# Engineering a nanobody against a GNAT acetyltransferase

The target is an acetyltransferase (GNAT) domain-containing protein from Streptomycetaceae.

Target sequence: MVEPSDELASFSVVELASQELAGEALLWAIDTHNRTAHIGISLRPSFRGRGLGADVLDTLCAYAFTVRGLHRLQVDTLADNASMLAAAERVGFVREGTLRSAAWVYGGRVDEVVLGLLAQEWTPRQHLGAGSAGHDAARR

Starting nanobody, numbered sequentially along the chain: QLQLVESGGGLVQAGGSMRLSCAASRNIPIYSMGWHRQAPGKQRELVAKIMILWTDYADSVKGRFTISRDNTKNTVYLQMNSLKVEDTAVYYCAASRLNLGKEYWGQGTQVTVSS

Structure prediction before any mutation:
Amino acid sequence: MVEPSDELASFSVVELASQELAGEALLWAIDTHNRTAHIGISLRPSFRGRGLGADVLDTLCAYAFTVRGLHRLQVDTLADNASMLAAAERVGFVREGTLRSAAWVYGGRVDEVVLGLLAQEWTPRQHLGAGSAGHDAARR
Amino acid sequence: QLQLVESGGGLVQAGGSMRLSCAASRNIPIYSMGWHRQAPGKQRELVAKIMILWTDYADSVKGRFTISRDNTKNTVYLQMNSLKVEDTAVYYCAASRLNLGKEYWGQGTQVTVSS
Repeated sequence: MVEPSDELASFSVVELASQELAGEALLWAIDTHNRTAHIGISLRPSFRGRGLGADVLDTLCAYAFTVRGLHRLQVDTLADNASMLAAAERVGFVREGTLRSAAWVYGGRVDEVVLGLLAQEWTPRQHLGAGSAGHDAARR
Repeated sequence: QLQLVESGGGLVQAGGSMRLSCAASRNIPIYSMGWHRQAPGKQRELVAKIMILWTDYADSVKGRFTISRDNTKNTVYLQMNSLKVEDTAVYYCAASRLNLGKEYWGQGTQVTVSS
């Protein structure tokens, strides 16, 4: 039996037009036995609201499913993080559950939402004719 | 649940130094960690933030404060040098998961800089 691991794979997010560091992204809790991982994304404030979150998430899915051969990816986020929920759902993540009062944050307790995506459910996004619409989404 | 406990605060003379510590109850490599402060009558403000690949500082503390982390001890530090009276505040440790969510907070530790 292969032991689960807390393996971490980290990536810089660089905006191509400016060549500036926009943030970072992770696969974490990589479990090679079950072929699963969690995704984390953090964008610097000046790079938020540009559609980068969904693009980064999709790129990590491509790496995780096609390079690392993973079977399942998970995103956990606070229930009031509408932009992360929307980005995950746009990429094809399915909401799987709500962990009630799972976080204590300033101003009270907040639920967590669990979203998952299986390798067979993921289709690489194509930008033919409509691809730029995702990047042109209204700023938050 | 992630729990954060700050320590190291107290009274210090202007021009002095102080090191704050924030002990986390779980492994911290997957969290954005940081320090915020709130002076009397003012809004809470970010002081310093540490990620895996980058750090960020408020303009008012650049060059004087340094954030660091020791993942083997699940601890984040704030080294504060050249302290000024205007640095007087309650300092809070904060952590958030990397999916742009809200932060977990410690109880705060008082820093008082006397002239």

All structures and binding outcomes described here come from computational prediction, and none has been measured.

## 1. I52K

Versus the parent sequence (the best design so far, here the starting nanobody), the I52K mutant is predicted to be the weaker binder. In the binder's CDR2, I52 rests against target L26, and its backbone hydrogen bonds to target E24. The mutant cannot be placed reliably on the target, so we can only infer that a charged lysine is a poor partner for that leucine. I52 is retained.

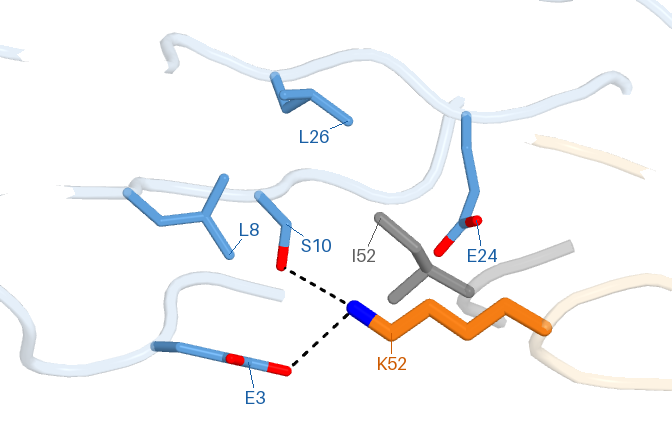
I52K near target L8, S10, E24 and L26, with the old side chain in gray, the new one in orange and target residues in blue. Only one of the repeated predictions is pictured each time, with dashes for its possible hydrogen bonds; only those that persist from model to model count as bonds in the text.

## 2. M51N

The M51N mutant's affinity is estimated to be lower than that of the parent sequence. Binder M51, also in CDR2, lies against E24 on a target strand. Asparagine is shorter and more polar and may be unable to reproduce this packing, although the mutant's modelled position is too uncertain to tell. The mutation is discarded.

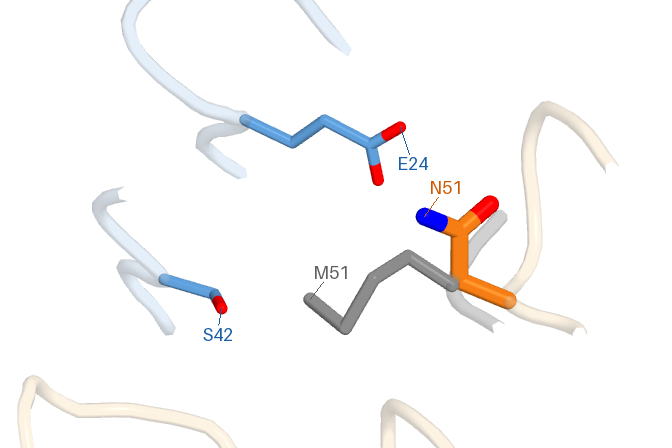
M51N beside target E24 and S42.

## 3. L100Y

L100Y is evaluated for its effect on binding, and the prediction is favorable. In CDR3, L100 has no consistent contact with the target. Tyrosine packs against target T77, L78 and E112, hydrogen bonds to E112, and makes a backbone hydrogen bond to target N81. The larger aromatic side chain appears to reach a surface that leucine leaves unused.

Elsewhere, binder Y31 engages target E24 and L26, while binder I30, M51 and R97 lose contacts with target W28, E24 and D76, respectively. L100Y enters the parent sequence.

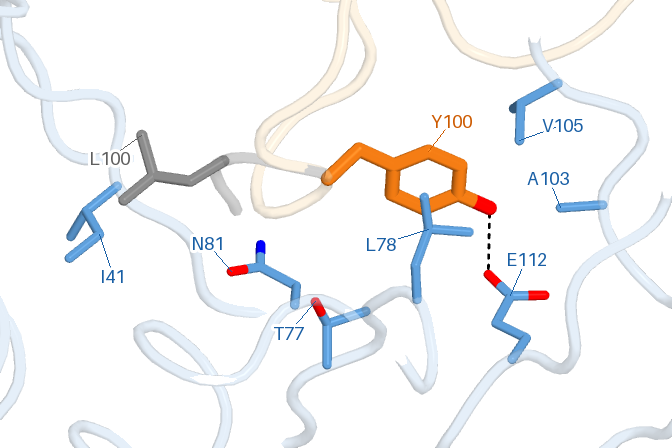
L100Y among target T77, L78, N81 and E112.

## 4. N99F

Compared with the new parent sequence, N99F is expected to bind far more weakly. Binder N99 in CDR3 hydrogen bonds to the backbone of target I39 and I41, fits against target G40 and M84, and uses its own backbone to bond to target T77 and N81. Phenylalanine lacks the amide's donor and acceptor and is probably too bulky for so close an approach. No dependable binding mode emerges, and N99 stays.

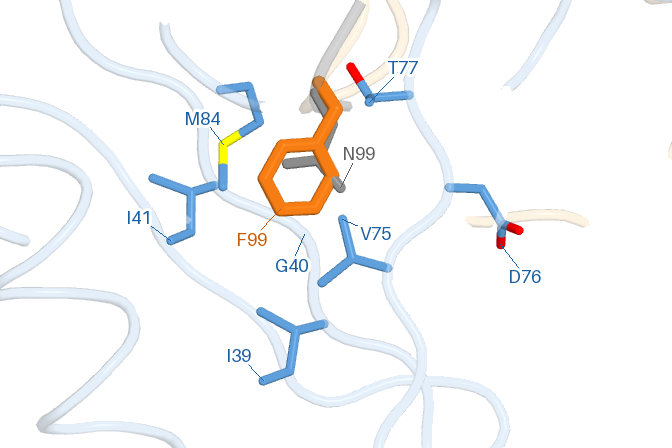
N99F with target I39, G40, I41, T77 and M84.

## 5. W54Y

The estimated affinity of the W54Y mutant is higher than that of the parent sequence. In CDR2, W54 contacts target L21 and E24. Tyrosine keeps both and adds packing against R44 in a target loop, although binder N99 loses its contact with target G40. The smaller ring may fit better between these nonpolar and charged neighbors. W54Y is carried forward with L100Y.

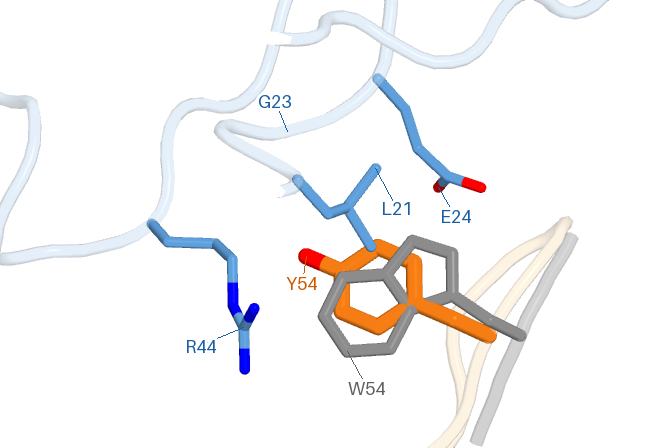
W54Y alongside target L21, G23, E24 and R44.

## 6. L98H

The predicted effect of L98H on binding is favorable. In CDR3, L98 sits against the target strand residues L26, W28, G40, I41 and S42. Histidine keeps all but W28, and it both contacts and hydrogen bonds to target E24. Its ring plausibly suits this mixed surface because it can pack while offering a donor to the carboxylate.

Binder I30 and M51 also regain target W28 and E24, binder Y31 loses its contacts, and binder K49 approaches the similarly charged target R48. L98H joins W54Y and L100Y in the parent sequence.

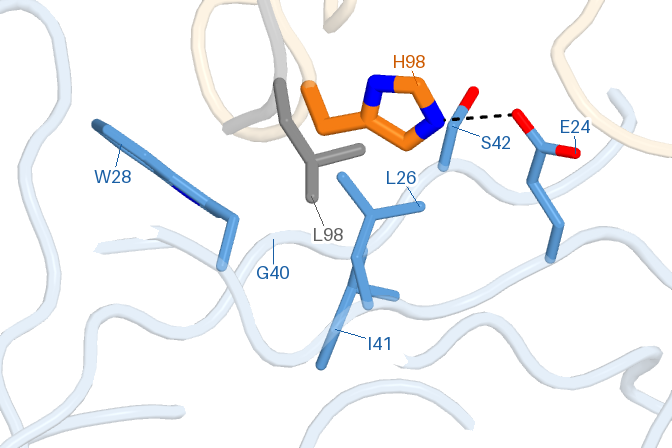
L98H with target E24, L26, W28, G40, I41 and S42.

## 7. M51G

Versus the parent sequence, M51G is modelled as the weaker binder. Removing the side chain reduces methionine's packing against target E24 to a glancing contact, and glycine may also loosen CDR2. Together with M51N, this suggests that a long nonpolar side chain is useful here. M51 is kept.

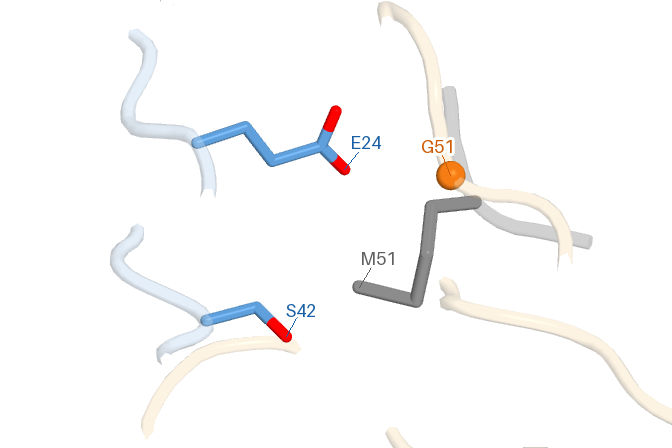
M51G next to target E24 and S42.

## 8. S32V

The S32V mutant's affinity is computed to fall below that of the parent sequence. In CDR1, S32 makes no persistent target contact, and valine only grazes target S42. Elsewhere, binder I52 gains packing with target L8 and binder R97 forms a salt bridge with target E112, but the backbone hydrogen bond between binder E103 and target Y106 disappears. These mixed changes do not clearly explain the result. S32 remains.

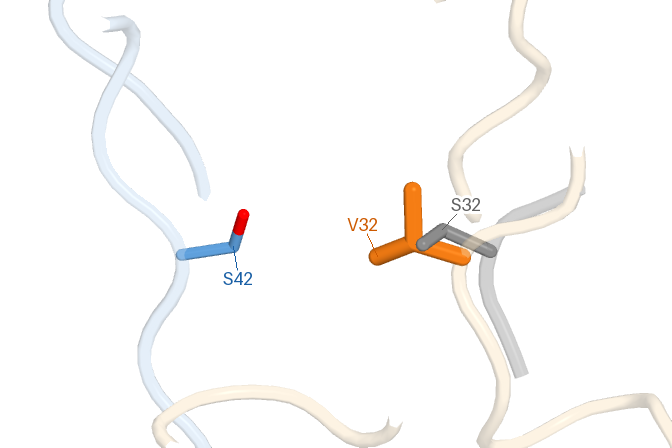
S32V and target S42.

## 9. I52K

I52K is evaluated in the current parent sequence, and the binding prediction is strongly unfavorable. Lysine preserves the backbone hydrogen bond to target E24 but leaves target L26 for L8 and S10. In addition, binder Y100 loses its packing against target D76 and E112, and binder K49 moves away from target R48. Results in two backgrounds now suggest that the hydrophobic contact with L26 matters. The mutation is rejected.

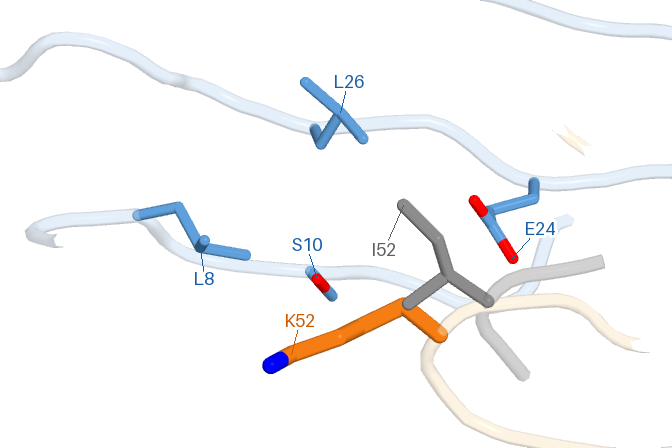
I52K amid target L8, S10, E24 and L26.

## 10. Y54R

Relative to the parent sequence, Y54R is predicted to bind more weakly. Binder Y54 covers target L21, G23, E24 and R44, whereas arginine finds no stable partner, perhaps because it lacks the ring and is repelled by R44. The binder also shifts: its I30 and M51 lose their contacts, while its P29 meets target L26 and W28 and its Y31 meets target S42. Y54 is retained.

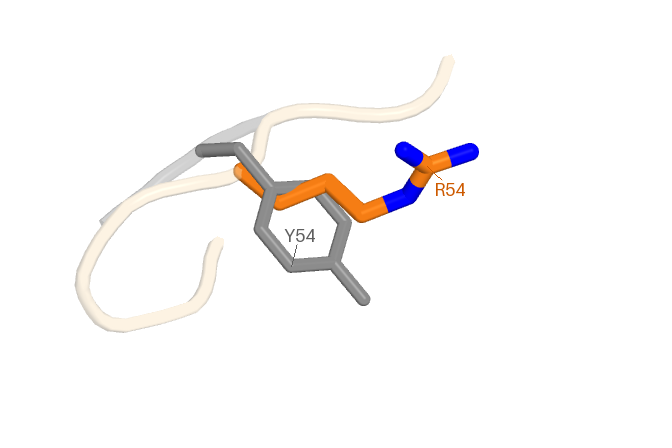
Y54R with the parent binder overlaid on the mutant's pose and no target residue near enough to draw.

## 11. D56W

The D56W mutant's affinity is estimated to be far lower than that of the parent sequence. In the parent, CDR2 residue D56 forms a salt bridge with target R44. Tryptophan exchanges this for contact with target L21, while binder L53 pulls away from target F11 and S12 and binder Y54 from target G23. The likely cost is a lost charge pair compounded by bulk that disturbs neighboring contacts. D56 stays.

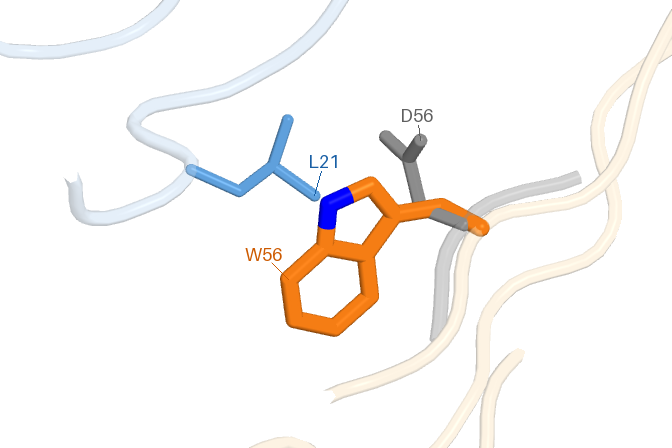
D56W near target L21, with the parent binder overlaid on the mutant's pose.

## 12. Y54M

For Y54M, the computed effect on binding is unfavorable. Methionine still reaches target L21 and R44 but gives up tyrosine's contacts with target G23 and E24. Binder K49 is no longer near target R48, yet any relief of repulsion seems insufficient. A flexible chain apparently covers this patch less well than a flat ring, and the parent keeps Y54.

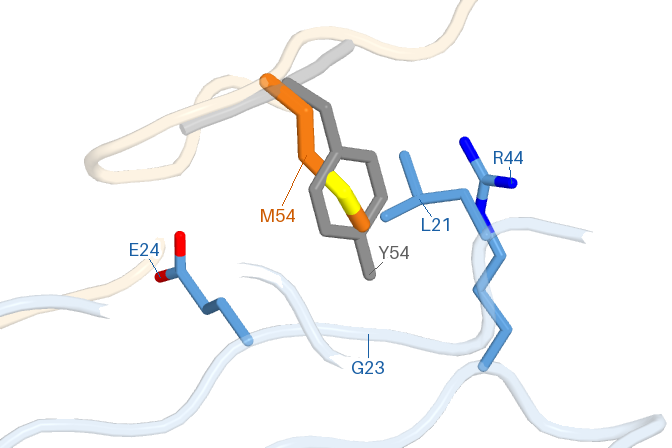
Y54M beside target L21, G23, E24 and R44.

## 13. Y100F

Versus the parent sequence, Y100F is expected to be about an equally good binder. Phenylalanine preserves the packing against target D76, T77, L78 and E112 and loses only the hydrogen bond to E112. Because this mutation removes just the hydroxyl, it suggests that the ring supplies most of the benefit of L100Y. With no clear gain, Y100 remains.

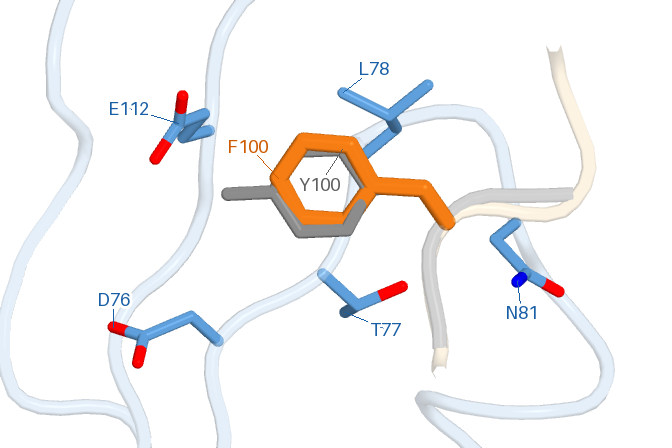
Y100F among target D76, T77, L78, N81 and E112.

## 14. N99L

The predicted affinity of N99L is far below that of the parent sequence. Here binder N99 hydrogen bonds to the backbone of target D76 as well as I39 and I41. Leucine is close to asparagine in size, but its side chain cannot make these bonds, and the mutant has no reliable placement on the target. Read with N99F, this points to loss of the amide, beyond bulk alone, as the problem. N99 is kept.

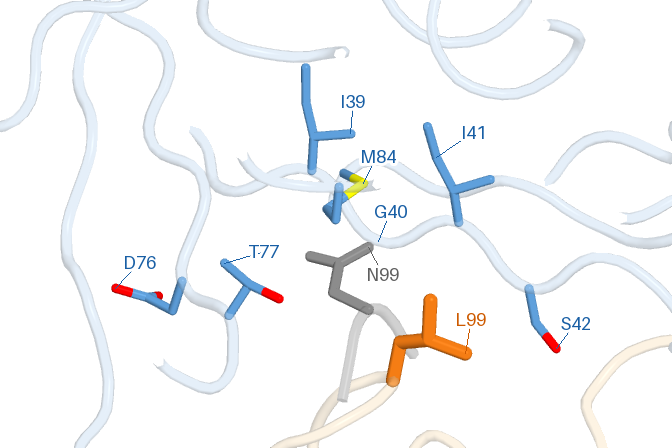
N99L with target I39, G40, I41, D76 and M84.

## 15. R97F

R97F is assessed for its effect on binding, and the prediction is strongly unfavorable. In CDR3, R97 only brushes target W28, D76 and E112, and phenylalanine makes no lasting contact. Binder I52 also loses target L26, and binder E103 loses its backbone bond to target Y106. Arginine's slight direct contacts do not explain so large an effect, though it may complement the nearby acidic residues or support the loop's shape. R97 is retained.

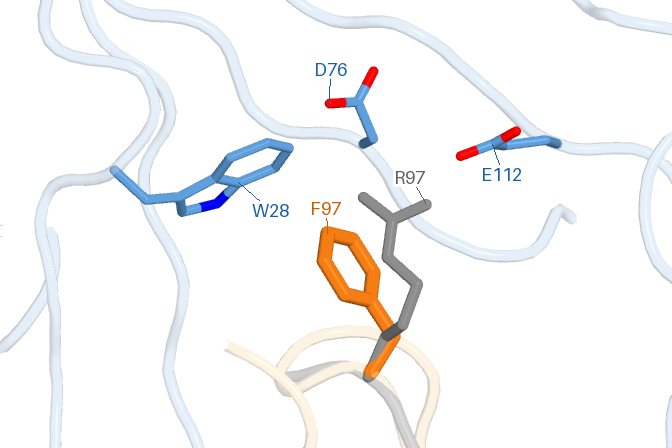
R97F near target W28, D76 and E112.

## 16. D56N

Compared with the parent sequence, D56N is modelled as the weaker binder. Asparagine has nearly the shape of aspartate but no charge. The salt bridge to target R44 vanishes with nothing in its place, and binder Y54 also loses contact with R44. Together with D56W, this supports a role for the negative charge. The parent sequence is unchanged.

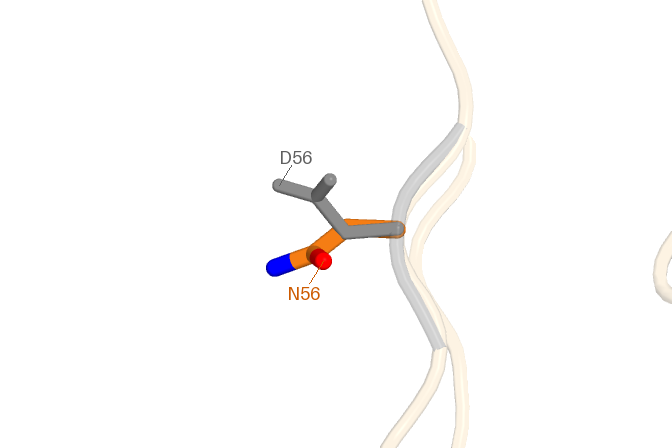
D56N with the parent binder overlaid on the mutant's pose and no target residue within drawing range.

## The final design

The best design carries W54Y, L98H and L100Y. It is predicted to bind far better than the starting nanobody, with moderate confidence in the modelled interface.

Final sequence: QLQLVESGGGLVQAGGSMRLSCAASRNIPIYSMGWHRQAPGKQRELVAKIMILYTDYADSVKGRFTISRDNTKNTVYLQMNSLKVEDTAVYYCAASRHNYGKEYWGQGTQVTVSS

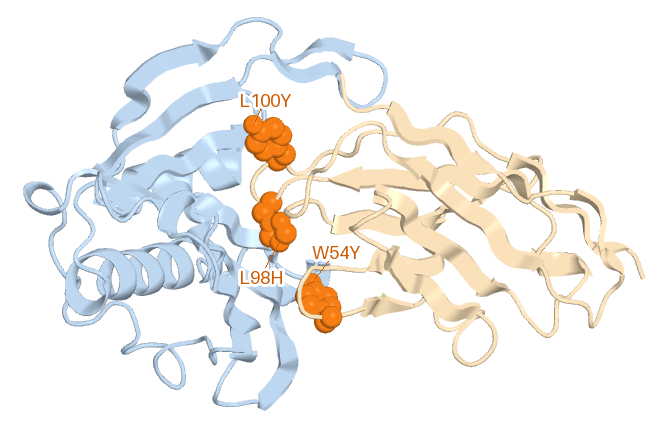
The final complex, with the target in pale blue, the binder in pale orange and the mutated side chains as orange spheres.

## What this target wants from a binder

The predictions favor an interface carried mainly by CDR3 and CDR2. In CDR3, they favor histidine at 98 to combine packing with a hydrogen bond to target E24, asparagine at 99 to bond to the target backbone, and an aromatic ring at 100 against target T77, L78 and E112. Arginine at 97 is worth keeping despite its sparse contacts. Binder residues 102 to 105 extend the interface toward target V105 and Y106, but their preferences are untested.

In CDR2, the preferred side chains are nonpolar methionine at 51 and isoleucine at 52, against target E24 and L26, tyrosine at 54 across target L21, G23, E24 and R44, and negatively charged aspartate at 56 to pair with R44.

The models argue most strongly against hydrophobic replacements at binder positions 97 and 99, lysine at 52 and tryptophan at 56. They also disfavor shortening residue 51, replacing the ring at 54 with a flexible chain, neutralizing 56 and placing valine at 32.